The target is a DUF3572 family protein from Rhodobacterales.

Target sequence: MQRSRQAINREAAEVIGIQALGWLATQDDILMAFLGATGASMDDLRRGATDHAFLASVLGFLGNDDDWIRAFCDEVGLPYEQPMLAMQMLAGPSMMHWT

Starting nanobody (VHH), numbered sequentially along the chain: EVQLLESGGGEVQPGGSLRLSCAASGFFLQLFMMSWYRQAPGKQREWVSTILWTGSTYYAESVKGRFTISRDNAKNTLYLQMSSLRAEDTAVYYCAAGLRFNPDRPSVNEKYYKYWGQGTLVTVKP

In silico complex, binder last:
Amino acid sequence: MQRSRQAINREAAEVIGIQALGWLATQDDILMAFLGATGASMDDLRRGATDHAFLASVLGFLGNDDDWIRAFCDEVGLPYEQPMLAMQMLAGPSMMHWT
Amino acid sequence: EVQLLESGGGEVQPGGSLRLSCAASGFFLQLFMMSWYRQAPGKQREWVSTILWTGSTYYAESVKGRFTISRDNAKNTLYLQMSSLRAEDTAVYYCAAGLRFNPDRPSVNEKYYKYWGQGTLVTVKP
């Protein structure tokens, strides 16, 4: 049985998203890059804890650099595959695309 | 840079009340697992209370019903409202912040908290 693309539940994905936002907010250089790339404001960071689309965007941004993912996961004690699984759960079908 | 600063400690009579504050800077405390710990003279530091990013709260059995943890996200400040104080509550109180949290329950292990305040002394006279 193949288990390489296992789902995580919504509550676990929310926690990982919050952890990533909190971690990002303590990483000055990465934070500046995120704000520049997304157009997000500091107010958006403050409110973003309850916005699944925003949390998914944070996780997606960190996924662009393996060193960032490793540093984040080492800080919070996560397996390195968890951020992508969380991002996929938080993104949901409504964020994927429309045809 | 992340910093935590406690205040509000002092001397109080048994049965009295105090409110401790912990001002956070360099991060948004609402995104962290926030806890109060205390250390009495000659004892190990012990867990007192936790508030999770969801707002869920948890208390050590010895303080349940007497202490209330809360936060003000706009002021980026954590609070501990202490009432019905006893001599055994005498300790230095520390706030702590961590990103390692379990959604089912708080961690009381100190290694899960990366950032610590300097502490504020609470003295309950015998």
């Amino acid at each position: 049985m193949q288990r390489s693309r296992q789902a995580i539940n919504r509550e676990a994905a929310e926690v990982i998203g919050i952890q990533a936002l909190g971690w990002l907010a303590t990483q000055d250089d990465i934070l500046m890059a995120f704000l520049g790339a997304t157009g997000a404001s500091m107010d958006d960071l403050r409110r973003g804890a309850t916005d699944h689309a925003f949390l998914a965007s944070v996780l997606g941004f960190l996924g662009n650099d393996d060193d960032w993912i490793r540093a984040f996961c080492d800080e919070v004690g996560l397996p390195y595959e968890q951020p992508m699984l969380a991002m996929q759960m938080l993104a949901g079908p409504s964020m994927m695309h429309w045809t | 840079e992340v910093q935590l600063l406690e205040s509000g400690g002092g001397e109080v009579q048994p049965g009295g009340s105090l409110r401790l504050s912990c001002a956070a800077s360099g991060f948004f405390l609402q995104l962290f697992m926030m806890s109060w710990y205390r250390q009495a003279p000659g004892k190990q530091r012990e867990w007192v209370s936790t508030i999770l990013w969801t707002g869920s709260t948890y208390y050590a059995e010895s303080v349940k019903g007497r202490f209330t943890i809360s936060r003000d996200n706009a002021k980026n400040t954590l609070y501990l409202q202490m009432s019905s104080l006893r001599a055994e509550d005498t300790a230095v109180y520390y706030c702590a912040a961590g990103l390692r949290f379990n959604p089912d329950r708080p961690s009381v292990n100190e290694k899960y908290y990366k950032y610590w305040g300097q502490g504020t002394l609470v003295t309950v006279k015998p």

All structures and outcomes described here are computed predictions, not experimental measurements.

## Design 1: L31K

The starting nanobody is the first template. Its Leu31, in CDR1, rests against the target's Leu21 and Gly22. L31K is flagged as probably binding far more loosely than the template. The variant has no reliable pose, but a likely reason is that this nonpolar patch of helix offers nothing to offset a buried charge.

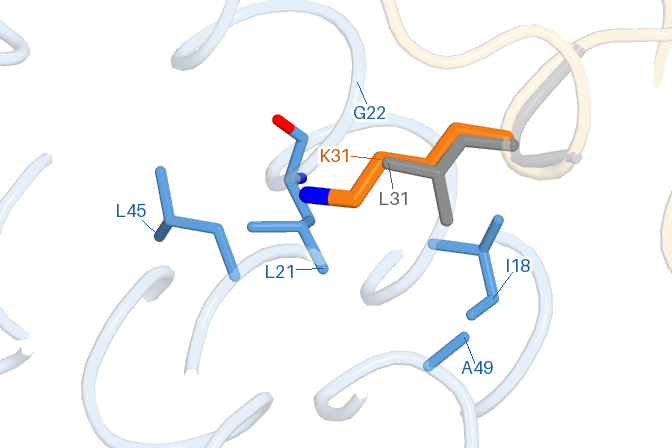
L31K laid onto the template's pose, with the old side chain in gray, the new one in orange, and target residues Ile18, Leu21, Gly22, Leu45 and Ala49 in blue. Only one of the repeated predictions is pictured each time, with dashes for its possible hydrogen bonds; the text follows the consensus of the predictions, so the two can differ.

## Design 2: K114H

Lys114, in the binder's CDR3, lies against the target's Glu75 and forms a salt bridge with it. Per the model, K114H probably impairs recognition of the target severely. No dependable complex emerges. Histidine is shorter than lysine and mostly uncharged at neutral pH, so it presumably cannot maintain the ion pair.

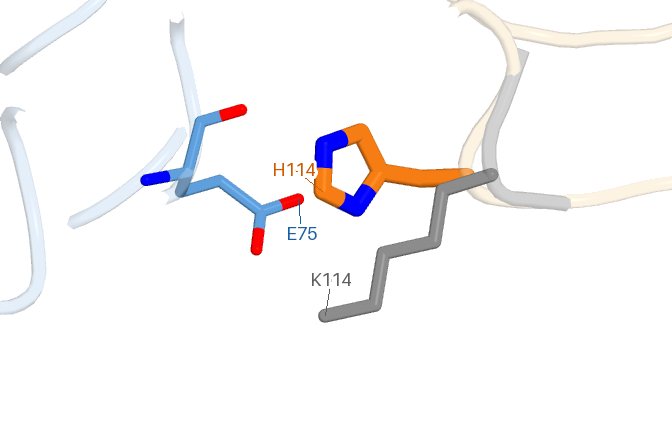
K114H laid onto the template's pose, beside the target's Glu75.

## Design 3: F28D

The ring of Phe28, in CDR1, sits against the target's Met42, Leu45 and Arg46. With F28D, the nanobody is predicted to bind less readily. Aspartate still touches Arg46 but gives up the methionine and leucine, suggesting that a complementary charge does not make up for the lost hydrophobic packing.

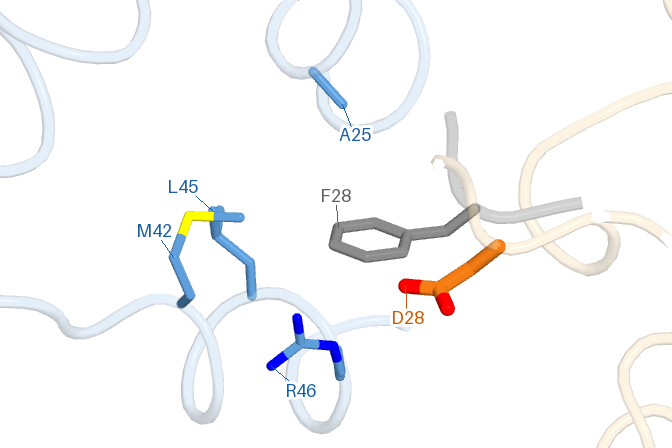
F28D with target residues Ala25, Met42, Leu45 and Arg46.

## Design 4: W53L

Trp53, in CDR2, covers Val15 and Ile18 on a target helix. Placed in the template, W53L shifts predicted binding sharply for the worse. The model cannot position this variant with confidence. Since leucine is also hydrophobic, the site may depend on something more specific, such as the flat shape of a ring.

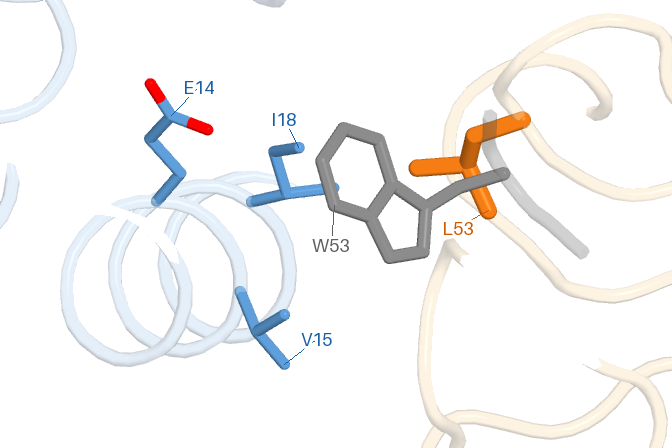
W53L with target residues Glu14, Val15 and Ile18.

## Design 5: Q30E/N109D

Gln30, in CDR1, hydrogen-bonds to the backbone of the target's Arg46, while Asn109, in CDR3, has no lasting contact with the target. Q30E/N109D is predicted to bind more tightly than the template, and it becomes the new template.

Glu30 now forms a salt bridge with Arg46, and the binder's framework residue Asn76 gains a hydrogen bond to the same arginine. Asp109 still makes no steady contact. The new charge pair is the most plausible explanation, but neither mutation is tested alone, so neither can take the credit.

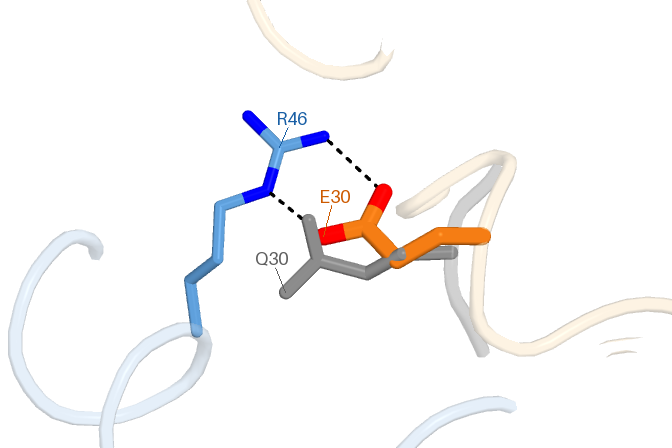
Q30E with the target's Arg46.

## Design 6: Y115K

Tyr115, in CDR3, only grazes the target's Thr26 and Glu75. According to the model, Y115K probably weakens recognition greatly. The lysine finds no stable partner, and contacts disappear elsewhere: the binder's Val2, Phe28 and Leu31 lose the target's Thr26, Ala25 and Ile18, respectively. The tyrosine may brace the binder in a way that positions these other residues.

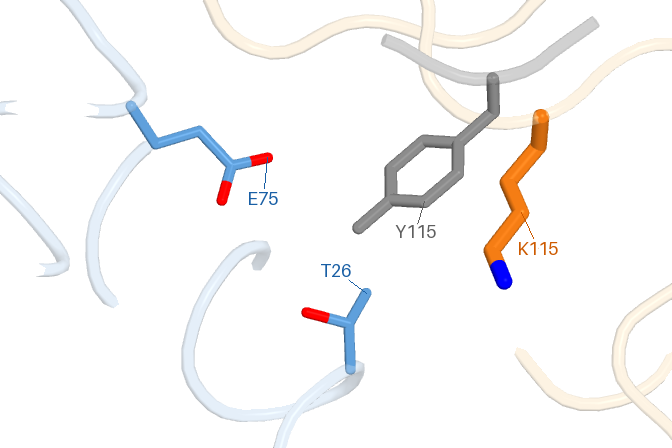
Y115K with target residues Thr26 and Glu75.

## Design 7: G26Y

Gly26, in CDR1, makes marginal contact with the target's Ala25 and Thr26. Carrying G26Y, the nanobody is expected to bind about as before, so the template keeps glycine. The tyrosine is just as peripheral, which suggests there is room for a ring here but little for it to grip.

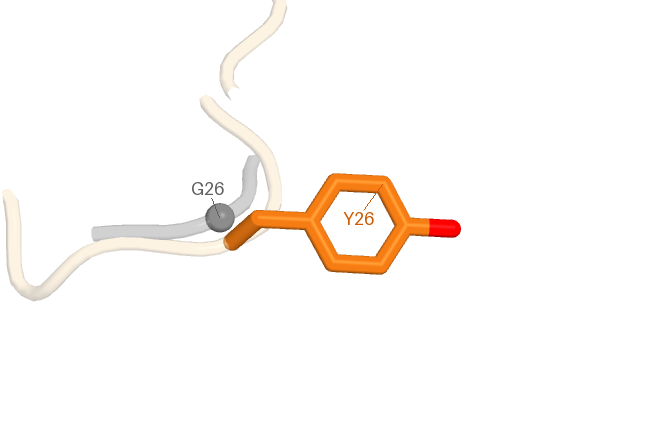
G26Y, with no target residue near enough to be drawn.

## Design 8: F27I

Phe27, in CDR1, just brushes the target's Thr26. Introducing F27I shifts predicted binding favorably, and the mutation joins Q30E/N109D in the template. Isoleucine touches Thr26 just as lightly, so the contacts do not explain the gain. A β-branched residue might help shape the loop, though that is conjecture.

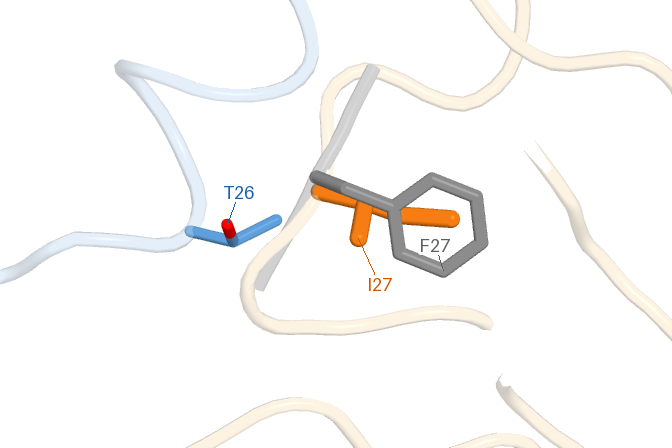
F27I with the target's Thr26.

## Design 9: F28Y

In the current template, the binder's Phe28 nestles among the target's Ala25, Met42, Leu45 and Arg46. F28Y, which adds a hydroxyl, is flagged as probably much looser in its binding. Tyrosine touches the same residues, so lost partners are not the explanation. Its hydroxyl may crowd the site or become buried without a hydrogen bond.

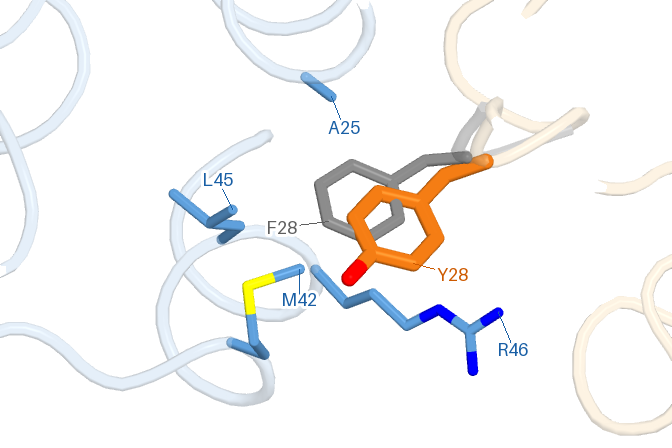
F28Y with target residues Ala25, Met42, Leu45 and Arg46.

## Design 10: L31F

The binder's Leu31 now contacts the target's Ile18 as well as Leu21 and Gly22. Per the model, L31F probably impairs recognition. Phenylalanine retains those partners and also reaches the target's Arg46 and Ala49. Broader contact need not mean a better fit, and the rigid ring may be too bulky for a space that suits leucine.

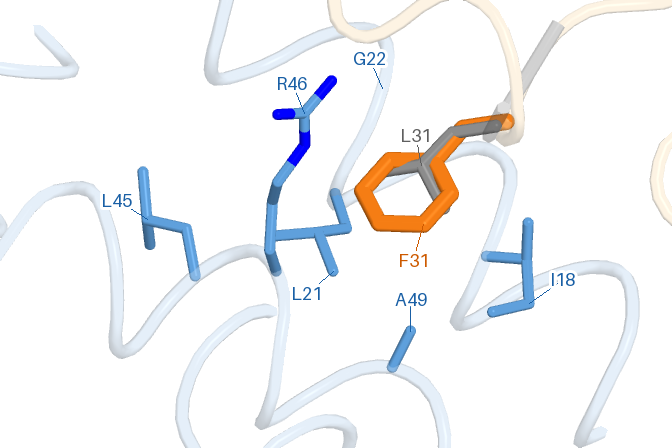
L31F with target residues Ile18, Leu21, Gly22, Leu45, Arg46 and Ala49.

## Design 11: F28Q

F28Q puts a flexible amide in place of the binder's ring that meets the target's Ala25, Met42, Leu45 and Arg46. The nanobody is now predicted to bind far less readily, and it has no trustworthy pose. Together with the aspartate and tyrosine variants, this points to a site that prefers a wholly nonpolar side chain.

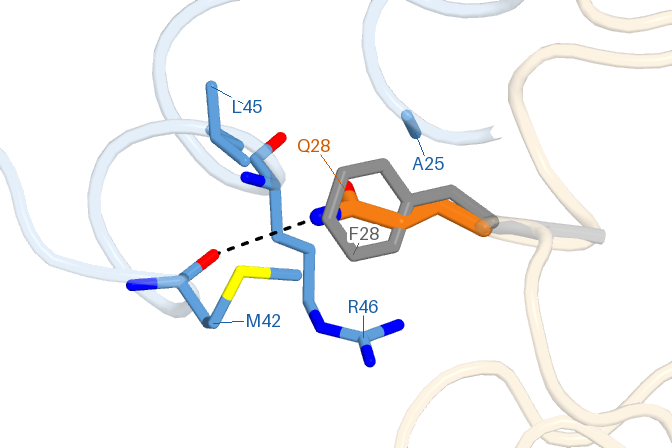
F28Q with target residues Ala25, Met42, Leu45 and Arg46.

## Design 12: R100N

Arg100, in CDR3, leans on the target's Val76. Placed in the template, R100N leaves predicted binding about where it was and is not carried forward. Asparagine keeps the contact with Val76, so neither the charge nor the full length of arginine appears necessary.

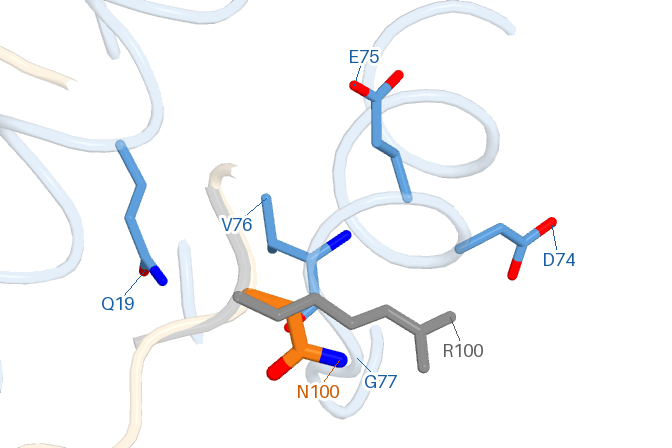
R100N with target residues Gln19, Asp74, Glu75, Val76 and Gly77.

## Design 13: K114L

K114L replaces the binder's lysine that pairs with the target's Glu75 with a branched hydrocarbon. The model marks it as probably far looser than the template and finds no convincing pose. Leucine could mimic part of lysine's nonpolar stem but not its charged tip. As with histidine, loss of the salt bridge is the likely cause.

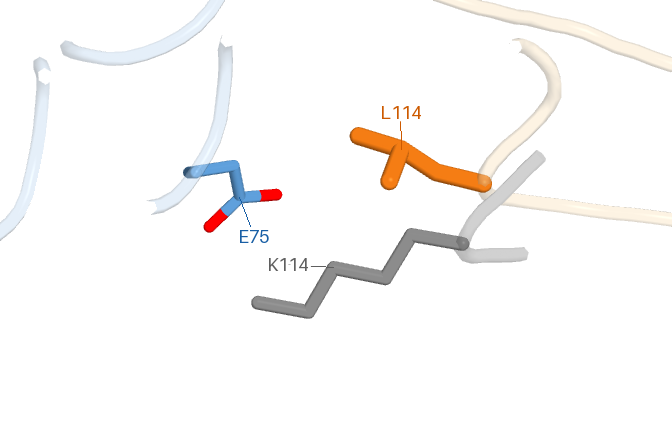
K114L with the target's Glu75.

## Design 14: F32N

Phe32, in CDR1, lies over the target's Gly22. By the model's estimate, F32N probably weakens recognition. Asparagine makes no persistent contact with the target. Glycine leaves an open, flat spot on a helix, which a broad ring can presumably cover better than a short polar side chain can.

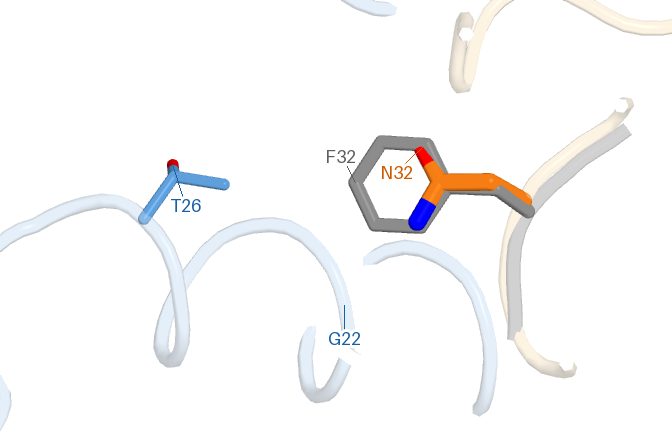
F32N with target residues Gly22 and Thr26.

## Design 15: L29Y/R100Y

Leu29, in CDR1, skims the target's Arg46, and Arg100, in CDR3, rests on the target's Val76. With L29Y/R100Y, the nanobody is expected to bind much less readily. There is no reliable pose to explain why. Either ring could disturb its loop or crowd the interface, and tolerance of asparagine at binder position 100 does not show that tyrosine fits there.

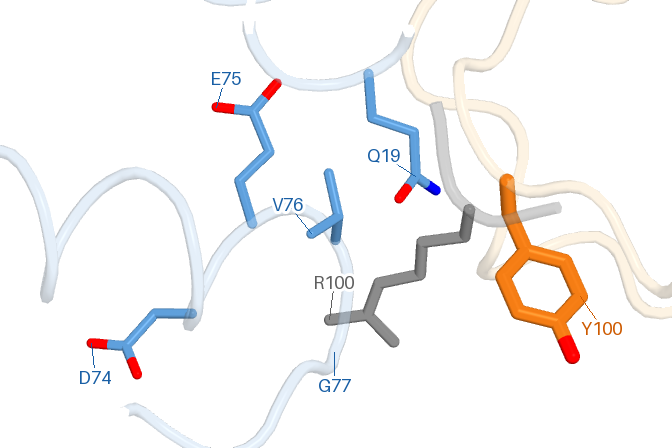
R100Y with target residues Gln19, Asp74, Glu75, Val76 and Gly77.

## Design 16: L99V

Leu99, in CDR3, packs against the target's Gly22 and Trp23 and makes a backbone hydrogen bond to its Gln19. Introducing L99V causes a large unfavorable shift in predicted binding. The hydrogen bond survives, but valine leaves Gly22 and Trp23 and touches the target's Glu75 instead. It is probably too short to fill leucine's place against the helix.

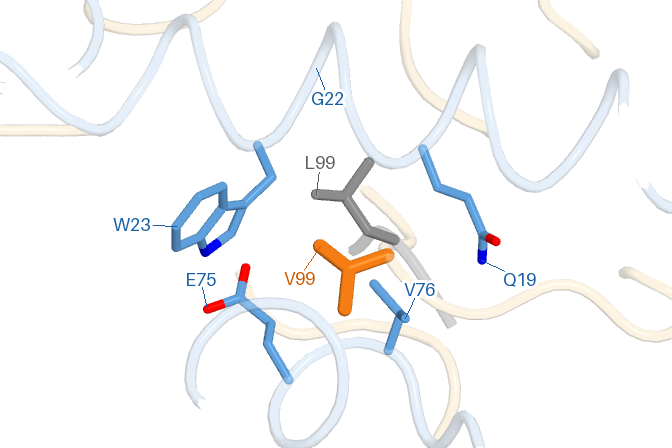
L99V with target residues Gln19, Gly22, Trp23, Glu75 and Val76.

## Design 17: L31Y

L31Y places a phenol ring where the binder's leucine meets the target's Ile18, Leu21 and Gly22. It is flagged as probably binding far more loosely than the template.

Tyrosine keeps those contacts, extends to the target's Arg46 and Ala49, and hydrogen-bonds to the target backbone at Leu45 and Arg46. Meanwhile, the binder's framework residues Asn73 and Asn76 lose their hydrogen bonds to Arg46. As with phenylalanine, excess bulk seems to be the problem, here enough to unsettle neighboring interactions.

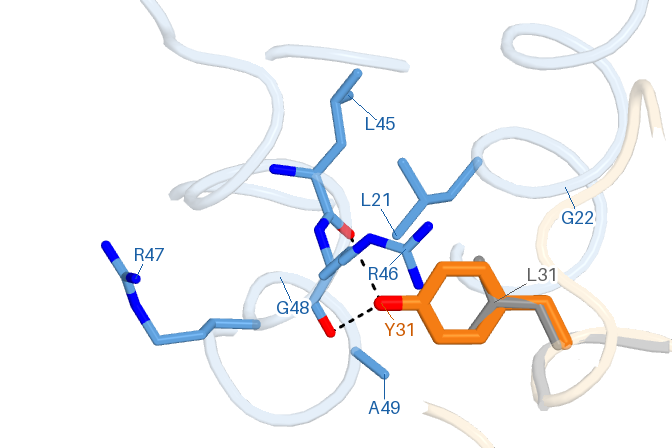
L31Y with target residues Leu21, Gly22 and Leu45 through Ala49.

## Design 18: F32T

F32T swaps the binder's ring over the target's Gly22 for a small, β-branched side chain. Per the model, it probably impairs recognition severely. Threonine has no steady hold on the target, although the binder's Tyr115 gains a hydrogen bond to the target's Glu75. Uncovering Gly22 is again the likely cost, but the contacts do not explain why the penalty is larger than for asparagine.

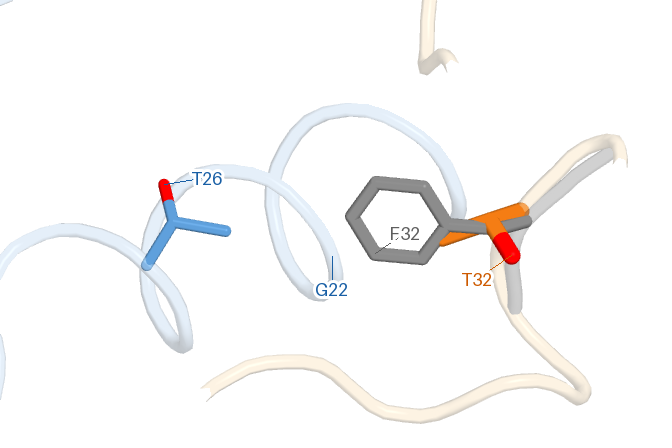
F32T with target residues Gly22 and Thr26.

## Design 19: W53H

In the current template, the binder's Trp53 rests on the target's Ile18. With W53H, the nanobody is predicted to bind more readily, and the mutation is kept. Histidine holds on to Ile18, while Pro103 in CDR3 regains a contact with the target's Val15 that is present in the starting design. Given the result with leucine, a flat ring seems useful here, and a smaller one may let CDR3 settle closer.

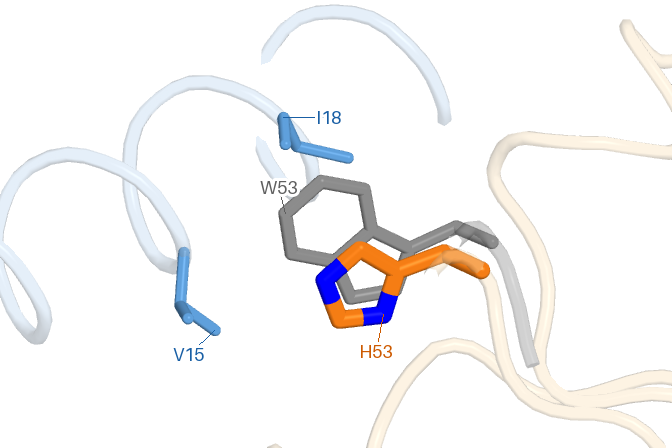
W53H with target residues Val15 and Ile18.

## The best design

The best design of the series carries F27I/Q30E/W53H/N109D. It is predicted to bind far better than the starting nanobody, and its interface is modelled with confidence.

Final sequence: EVQLLESGGGEVQPGGSLRLSCAASGIFLELFMMSWYRQAPGKQREWVSTILHTGSTYYAESVKGRFTISRDNAKNTLYLQMSSLRAEDTAVYYCAAGLRFNPDRPSVDEKYYKYWGQGTLVTVKP

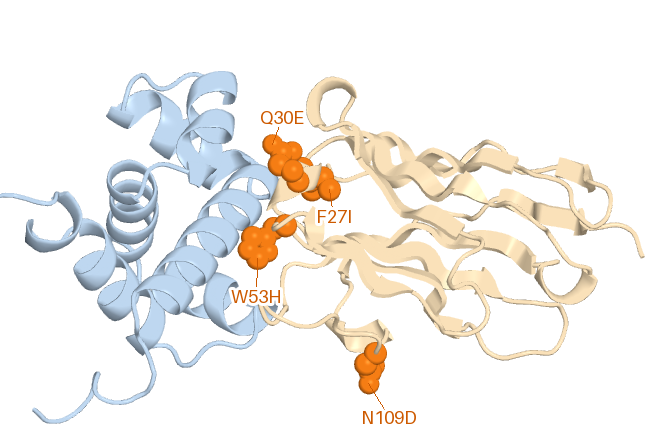
The whole final complex, with the target in pale blue, the binder in pale orange, and side chains that differ from the start as orange spheres.

## What this target wants from a binder

The predictions favor closely fitted nonpolar side chains against the target's helices. The binder's Phe28 suits the target patch of Ala25, Met42, Leu45 and Arg46, while its Leu31, Phe32 and Leu99 gather around the target's Gly22. At binder position 53, the compact ring of histidine does best against the target's Ile18. The binder's Phe101 and Pro103 also contact the target's Val15, but no alternatives are tested.

Around this core, the predictions favor complementary charges: lysine at binder position 114 for the target's Glu75, and probably glutamate at binder position 30 for the target's Arg46, although Q30E is seen only alongside N109D. Binder positions with little direct contact matter too, with isoleucine preferred to phenylalanine at 27 and tyrosine to lysine at 115. G26Y and R100N are tolerated without predicted benefit.

The predictions argue against polar groups at binder position 28, charge or aromatic bulk at 31, small polar residues at 32, leucine at 53, a shorter side chain at 99, loss of the positive charge at 114, and the L29Y/R100Y combination.